Target, single-stranded DNA-binding protein from Corynebacterium: MSNNLAQAYLVGNAVDHPQIRIKGLDGGPTLTTFRVAMNHRYQGADGQWKDGDPCYMEVQCWGALGDNVSATVCKGMSVIVVGRIVQSTWEANGEDGQPVTRSVLRVRATHVGPDLSARNVLVNVRKAVEQSAQQSAEQNLEQNTAQNQAGSPELVGVGAGGQEEEVEPAF

Starting design, a 76-residue minibinder: QRDRFTDAEKVRIAARFARENPDLFRRIFGDDFDYAEVIDDDDDASEEQEERRHYYLFTLFEYLQYNRARFARYLQ

Co-folded model of the target and the binder:
Amino acid sequence: MSNNLAQAYLVGNAVDHPQIRIKGLDGGPTLTTFRVAMNHRYQGADGQWKDGDPCYMEVQCWGALGDNVSATVCKGMSVIVVGRIVQSTWEANGEDGQPVTRSVLRVRATHVGPDLSARNVLVNVRKAVEQSAQQSAEQNLEQNTAQNQAGSPELVGVGAGGQEEEVEPAF
Amino acid sequence: QRDRFTDAEKVRIAARFARENPDLFRRIFGDDFDYAEVIDDDDDASEEQEERRHYYLFTLFEYLQYNRARFARYLQ
Repeated sequence: MSNNLAQAYLVGNAVDHPQIRIKGLDGGPTLTTFRVAMNHRYQGADGQWKDGDPCYMEVQCWGALGDNVSATVCKGMSVIVVGRIVQSTWEANGEDGQPVTRSVLRVRATHVGPDLSARNVLVNVRKAVEQSAQQSAEQNLEQNTAQNQAGSPELVGVGAGGQEEEVEPAF
Repeated sequence: QRDRFTDAEKVRIAARFARENPDLFRRIFGDDFDYAEVIDDDDDASEEQEERRHYYLFTLFEYLQYNRARFARYLQ
């Protein structure tokens, strides 16, 4: 059971907003793509940390992963990508008319996630947190209403809660 | 049912699909794939245009494989 595979683990930043390349219509899969820029740091001979030359890679996200990436990843976001390197080749004409082989590489992703070790991770977590808090508050109100079927709320002198009110803008 | 294709076969199959299915291509792929660039093997194309055309054709072939039952006649 041998499977030769070029696996990739990419840690970097989305160069731009992901693009939906194939719409998921008629039972077909979505394809969403983006490029990852990978900048490594190294310690120079003088002891100082320096940036190396960047490495770029095209990332392909099929199906549900593609739907989720298009909804979540944005330009500049720090990401971790797990997938498989895929190479394709073709013959082209060189400058002297002789055939040359050209190739293209991409990563077919199986996982994409935010890199939480990075300070500049931008995700749409705020909407999810707000929705979860709203759902929890609604469930608690439904429970309290059912338990208090005999009467109105007995709140007298409201406003003595003593907690800081966090006001977050709705999106 | 065939599982392996050479890269030259993938390009040929995808180009055939695009020529034979222009309306389906435009409906599914939208504006991000330039139909004319996919089907037109322009002798004057730049190296960048040729690379982009081949990237589109390999991507289209992957879509056909994802939908094997629907596109079986192309994947013989």

The site is mostly strands, presenting the target's I22, W62 and W90 among polar residues such as R21, Q60 and R108, beside a loop carrying its D26 and P29. The binder meets it chiefly with helix 4. All structures and outcomes here are computed, not measured. Each mutant is made from the current lead, initially the starting design, and compared with it.

## Mutant 1

Is the mutant with D to Q at position 7, E to W at 47 and T to F at 59 predicted to bind more strongly?

Prediction: No, it appears to bind more weakly. In helix 1, Q7 keeps only one of aspartate's hydrogen bonds to target T89. In helix 4, W47 gives up the salt bridge to target R102. F59 reaches target R21, L31 and T33, but binder positions 55 and 59 both stop hydrogen bonding to target Q60. The added bulk seemingly cannot repay these polar losses.

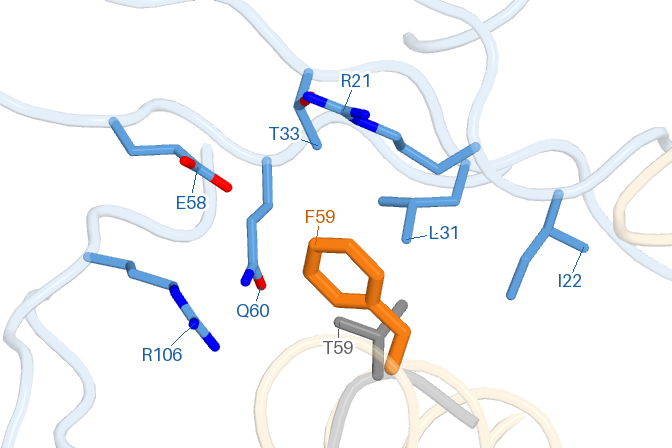
T to F at 59 near target R21, L31, T33 and Q60, with the old side chain gray, the new one orange and target residues blue. Here and below, any dashes link polar atoms that lie close in one sampled model; the discussion ignores those that don't recur across predictions.

## Mutant 2

Where do I to L at position 28 and Y to N at 63 leave predicted binding?

Prediction: Far behind the current lead. In helix 2, L28 preserves isoleucine's contacts with target I22 and K23. In helix 4, Y63 spans target I22, P29 and W62, whereas small, polar N63 reaches only W62. The hydrogen bonds to target Q60 also disappear. Uncovering that hydrophobic patch is the likelier cause.

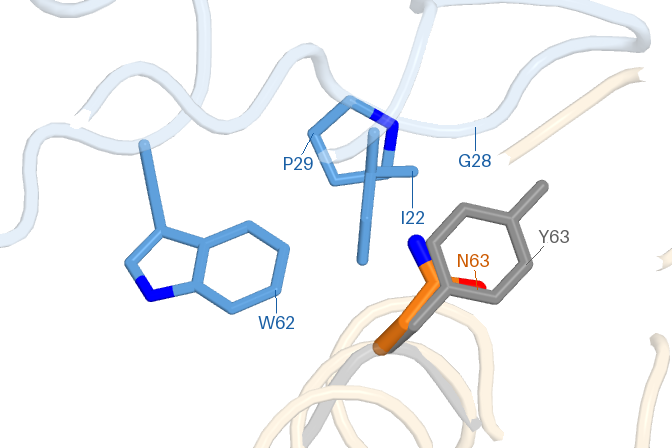
Y to N at 63 near target I22, P29 and W62.

## Mutant 3

Are R to V at position 27, E to Q at 62 and Y to F at 63 likely to harm binding?

Prediction: Yes, they are likely harmful. V27, in helix 2, trades a salt bridge with target D26 for contact with target L25. Neutral Q62, in helix 4, stays against target W62 but loses the bridge to target R108. F63 keeps tyrosine's packing partners. Lost charge pairs may contribute, although binder R70 now pairs with target D26, and the hydrogen bonds to target Q60 go too.

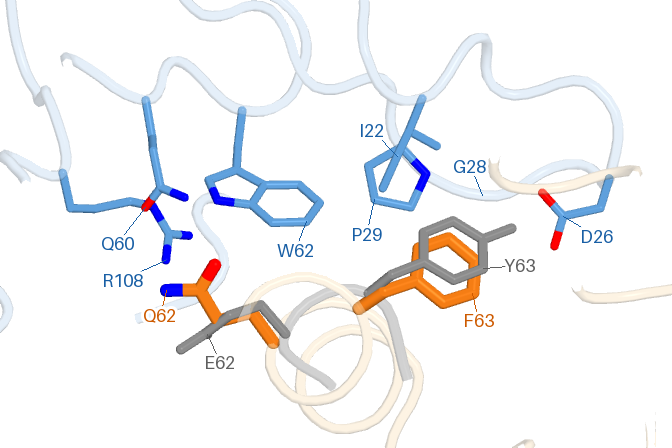
Y to F at 63 and E to Q at 62 near target P29, W62 and R108.

## Mutant 4

Can H to F at position 54 and F to L at 58 be expected to benefit binding?

Prediction: No, they appear strongly detrimental. Both sit in helix 4. F54 touches target S88, T89 and W90 but cannot make histidine's hydrogen bond to W90. F58 rests on target S88 and W90, while L58 hardly reaches the surface. Position 58 may need a broad ring, though the two edits cannot be separated.

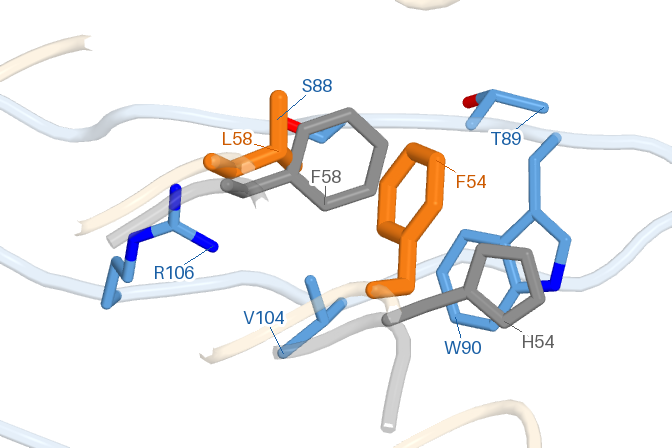
H to F at 54 and F to L at 58 near target S88, T89 and W90.

## Mutant 5

Is the mutant with F to Y at position 29, Y to H at 55 and Y to F at 66 predicted to bind more strongly?

Prediction: No, it appears weaker. Y29, in helix 2, keeps target I22 and adds target R21. In helix 4, F66 stays on target P29 and W62. The clearest change is at 55, in the same helix: shorter histidine loses tyrosine's hydrogen bonds to target E58 and Q60, suggesting that reach matters.

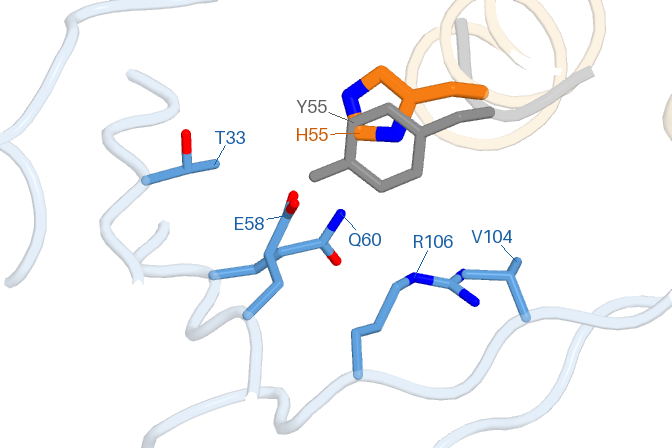
Y to H at 55 near target E58 and Q60.

## Mutant 6

Where do F to S at position 29, E to I at 50 and E to K at 62 leave predicted binding?

Prediction: Far behind the current lead. The complex cannot be modelled reliably, so only the old contacts offer clues. Serine removes the ring that lay on target I22, and lysine puts a positive charge where glutamate paired with target R108, inviting repulsion. E50, in helix 4, had only grazed target W90 and A92.

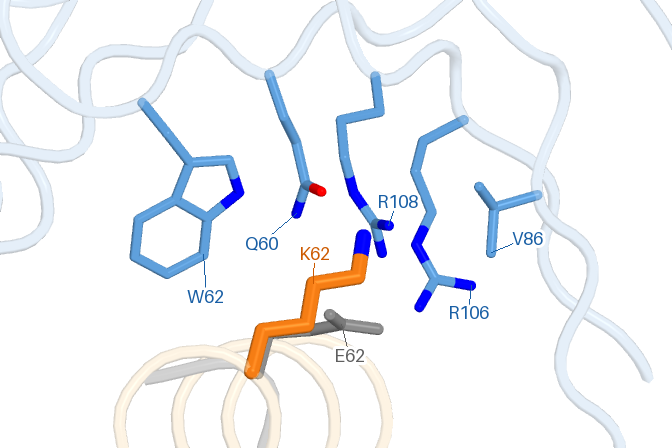
E to K at 62, laid onto the earlier design's pose, near target W62, R106 and R108.

## Mutant 7

Are F to Q at position 33, H to Y at 54 and T to L at 59 likely to harm binding?

Prediction: No, they are likely neutral. Loop residue 33 lets go of target R21, which binder Y55 now hydrogen bonds to in place of target Q60. Y54 stays against target W90 without histidine's hydrogen bond. L59 exchanges target Q60 and W62 for target L31. These trades may cancel, and the current lead stays.

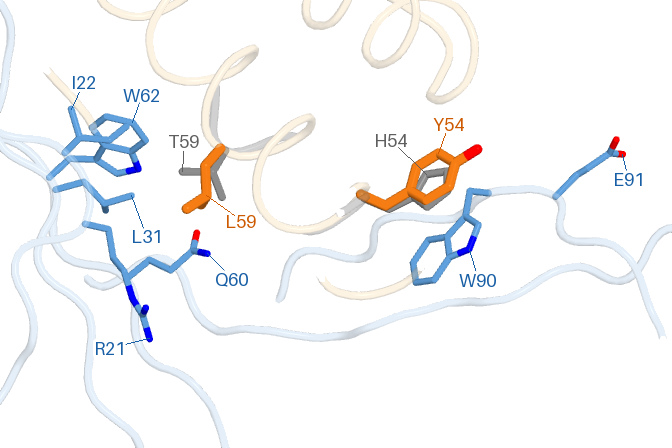
T to L at 59 and H to Y at 54 near target L31, Q60 and W90.

## Mutant 8

Can E to H at position 47, F to R at 58 and Y to I at 63 be expected to benefit binding?

Prediction: No, they appear strongly detrimental. No dependable binding arrangement emerges. The edits remove the acid paired with target R102, the ring on target S88 and W90, and the ring on target I22, P29 and W62. R58 would also bring positive charge near target R106. Any of these could contribute.

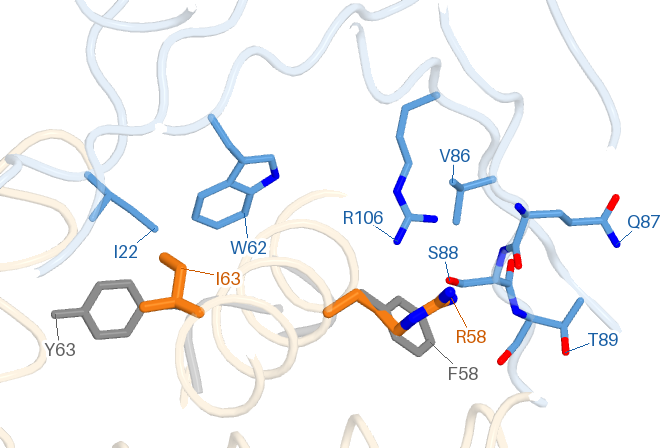
Y to I at 63 and F to R at 58, laid onto the earlier design's pose, near target I22, W62, S88 and R106.

## Mutant 9

Is the mutant with D to S at position 7, Y to V at 63 and Y to E at 66 predicted to bind more strongly?

Prediction: No, it appears much weaker. S7 retains only the hydrogen bond to target T89's backbone. V63 falls short of target P29. E66 keeps tyrosine's packing partners and pairs with target R108, but binder E62 loses that same bridge. A smaller residue at 63 and a charge at 66 probably suit this hydrophobic patch poorly.

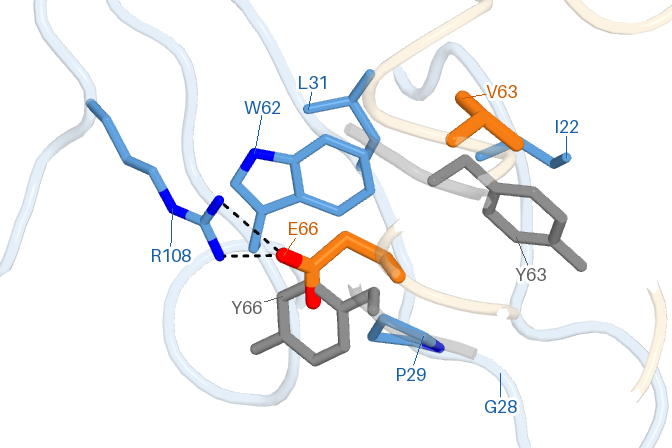
Y to V at 63 and Y to E at 66 near target P29, W62 and R108.

## Mutant 10

Where do E to Y at position 51 and H to L at 54 leave predicted binding?

Prediction: Far behind the current lead. The binder finds no convincing placement. Both original helix 4 residues lie against target W90, with H54 also hydrogen bonding to it. Tyrosine at 51 might crowd that tryptophan, while leucine at 54 offers it neither a ring nor a polar partner.

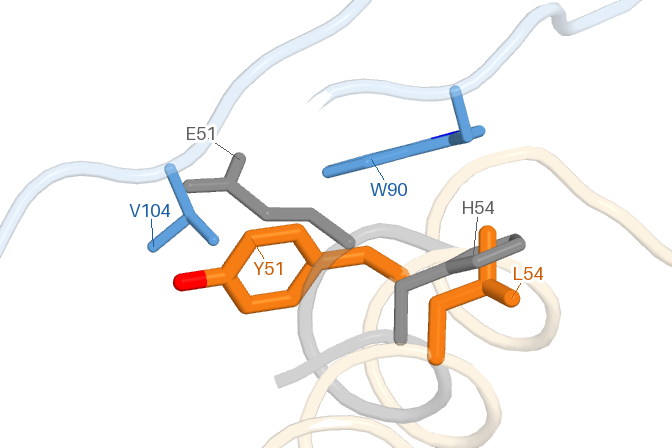
E to Y at 51 and H to L at 54 near target W90 and V104.

## Mutant 11

Are I to L at position 28 and D to Q at 32 likely to harm binding?

Prediction: No, they are likely beneficial. L28 loses contact with target I22 but keeps its backbone hydrogen bond to target K23. Loop residue D32 only brushes target I20, whereas longer Q32 lies against target I20 and R21 and hydrogen bonds to R21. That reach plausibly explains the gain, though it is not tested alone. Both edits carry forward in the new current lead.

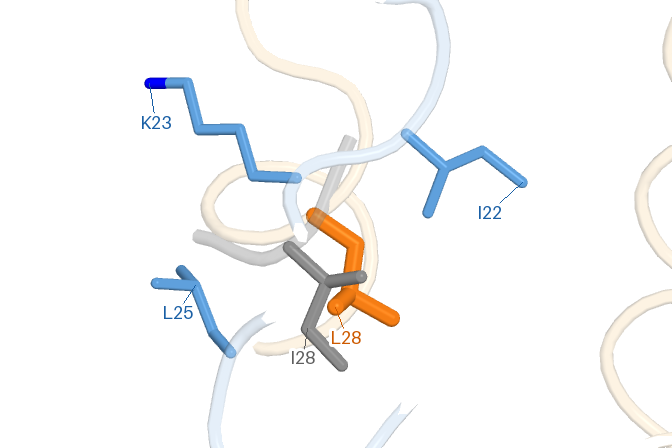
I to L at 28 near target I22, K23 and L25.

## Mutant 12

Can D to E at position 7, E to L at 50 and N to L at 67 be expected to benefit binding?

Prediction: No, they appear inconsequential. E7 holds only the backbone of target T89. Position 50 shifts from target W90 to A92, and loop residue 67, previously marginal, settles on target G28 and P29. Binder Q32 loses its hydrogen bond to target R21. New packing may offset the polar losses, and the current lead stays.

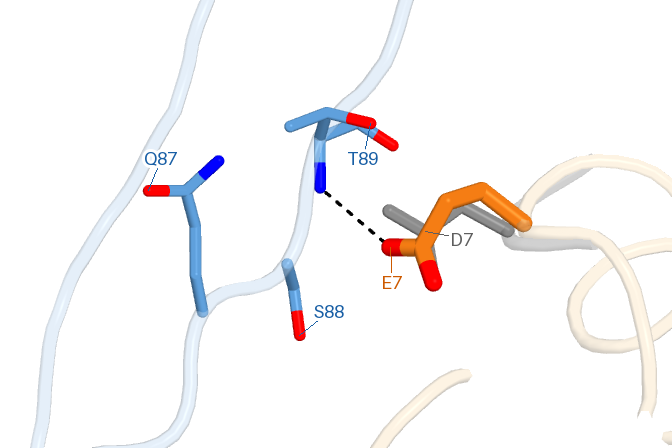
D to E at 7 near target S88 and T89.

## Mutant 13

Is the mutant with E to S at position 50, E to S at 62 and R to H at 70 predicted to bind more strongly?

Prediction: No, it appears comparable, so the current lead stays. S50 hydrogen bonds to target W90 instead of leaning on it. In helix 5, position 70 loses a faint contact with target D26. S62 still touches target W62 but surrenders salt bridges to target R106 and R108, suggesting that those bridges are dispensable here.

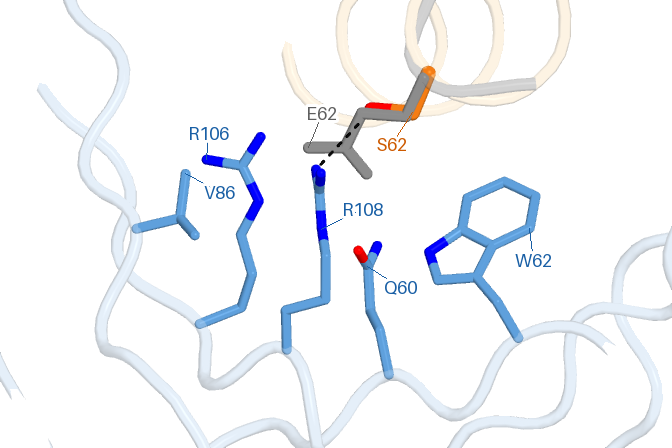
E to S at 62 near target W62, R106 and R108.

## Mutant 14

Where do D to A at position 7 and R to K at 27 leave predicted binding?

Prediction: Behind the current lead. K27 preserves the salt bridge to target D26 and adds contact with target L25. A7 loses target S88 and all hydrogen bonding to target T89. Since every other residue tried at 7 keeps the bond to that backbone, its loss is a plausible cause.

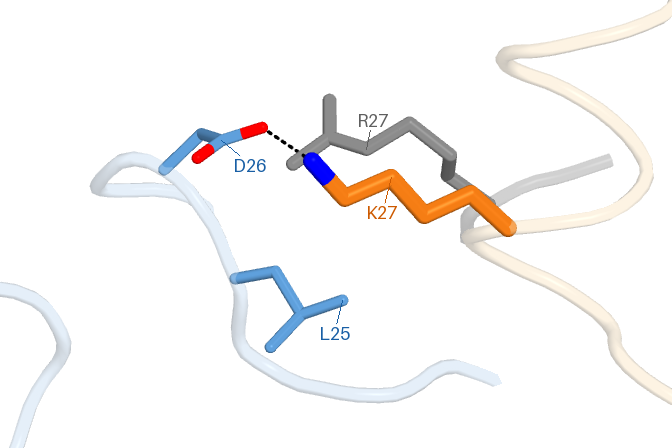
R to K at 27 near target L25 and D26.

## Mutant 15

Are A to L at position 15, H to Y at 54 and Y to L at 66 likely to harm binding?

Prediction: No, they are likely beneficial. Position 15, in helix 1, makes no lasting target contact either way. Y54, like histidine, lies on target W90. L66 keeps target P29 and W62 and adds target R108. Binder E50 gains a salt bridge to target R102, and binder E51 and Y55 gain packing on target V104 and Q60 respectively. Helix 4 may sit more snugly, but no single edit can be credited. All three carry forward in the new current lead.

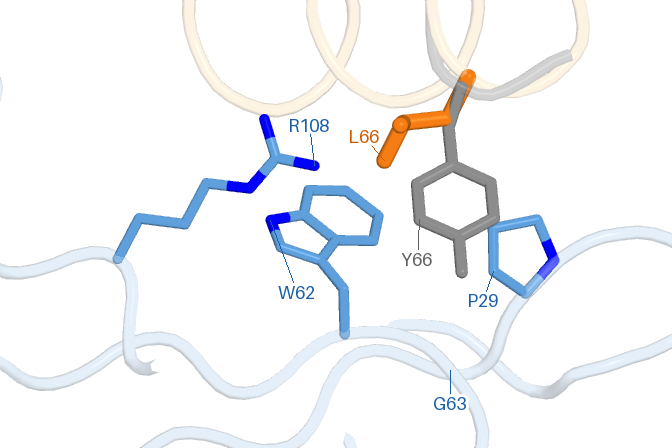
Y to L at 66 near target P29, W62 and R108.

## Mutant 16

Can E to M at position 50 and E to P at 62 be expected to benefit binding?

Prediction: No, they appear detrimental. M50 only skims target W90 and loses the bridge to target R102. P62 keeps target W62 but loses the bridge to target R106. Since serines at both positions were tolerated earlier, charge may not be the whole explanation: proline lacks a backbone NH and could distort helix 4.

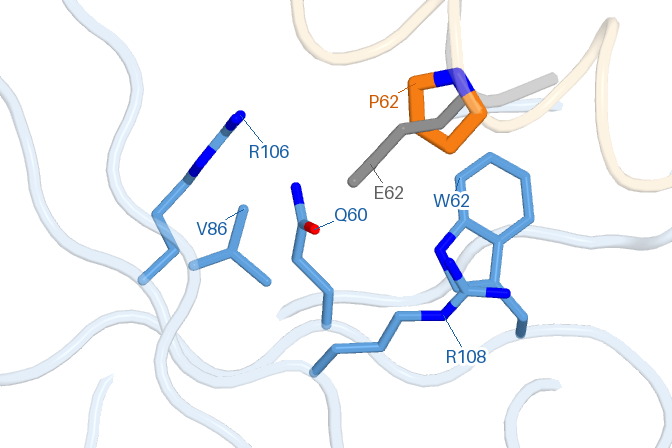
E to P at 62 near target W62 and R106.

## Mutant 17

Is the mutant with Y to V at position 35 and T to A at 59 predicted to bind more strongly?

Prediction: No, it appears weaker. A59 loses threonine's hydrogen bond to target Q60 and most contact with target W62, without the compensating packing that leucine offered. Position 35, in helix 3, has no stable target contact before or after, though shrinking it could affect the fold.

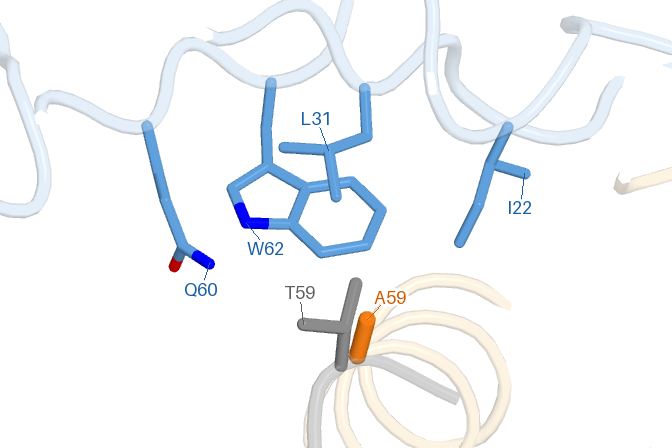
T to A at 59 near target Q60 and W62.

## Mutant 18

Where do L to V at position 24, A to E at 36 and Y to F at 56 leave predicted binding?

Prediction: Level with the current lead, which stays. These positions, in helices 2, 3 and 4 respectively, do not consistently touch the target in either form. The interface merely gains contact between binder Y63 and target G28.

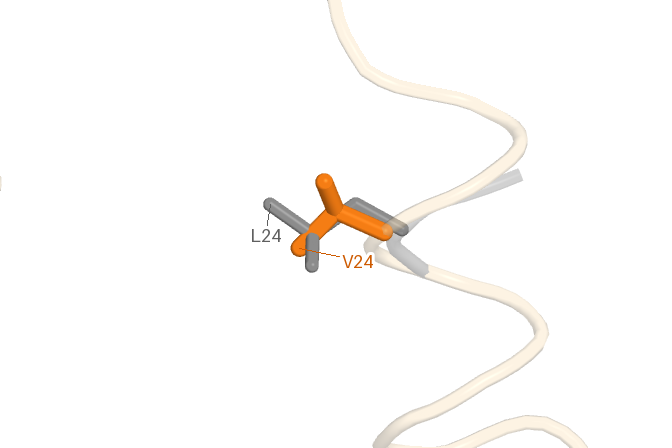
L to V at 24, with no target residue close enough to be drawn.

## The final design

Mutant 15 is the best overall and is predicted to bind far better than the start. It carries A to L at 15, I to L at 28, D to Q at 32, H to Y at 54 and Y to L at 66.

Final sequence: QRDRFTDAEKVRIALRFARENPDLFRRLFGDQFDYAEVIDDDDDASEEQEERRYYYLFTLFEYLQLNRARFARYLQ

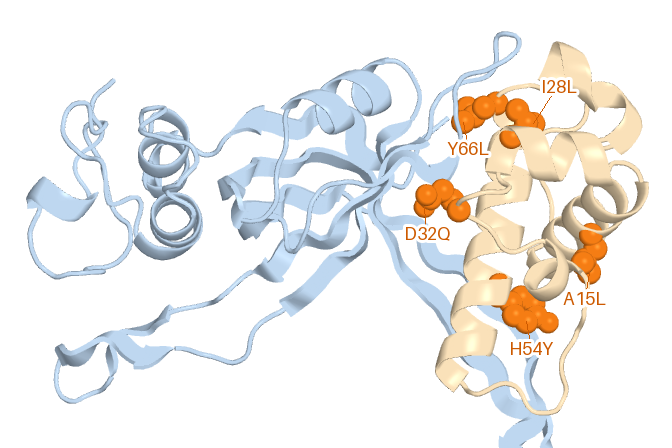
The final complex, with the target pale blue, the binder pale orange and side chains that differ from the start as orange spheres.

Because edits always come in groups, the lessons for individual positions are inferences. The predictions favor a helix 4 that covers the target's two tryptophans. Binder Y63 and L66 cover the patch around target P29 and W62, with binder F29 and Y63 on target I22. Binder E51 and Y54 lie on target W90, with binder F58 on nearby S88.

Around this packing, they favor polar side chains with suitable reach: binder Y55 and T59 for target E58 and Q60, binder Q32 for target R21, and binder D7 for target T89. Binder acids at 47, 50 and 62 complement the target's arginines, though the last two appear replaceable, and binder R27 complements target D26.

The predictions discourage removing the rings at binder positions 29, 58 and 63, shortening Y55, using alanine at 7 or 59, putting proline within helix 4, and facing target R106 and R108 with positive charge.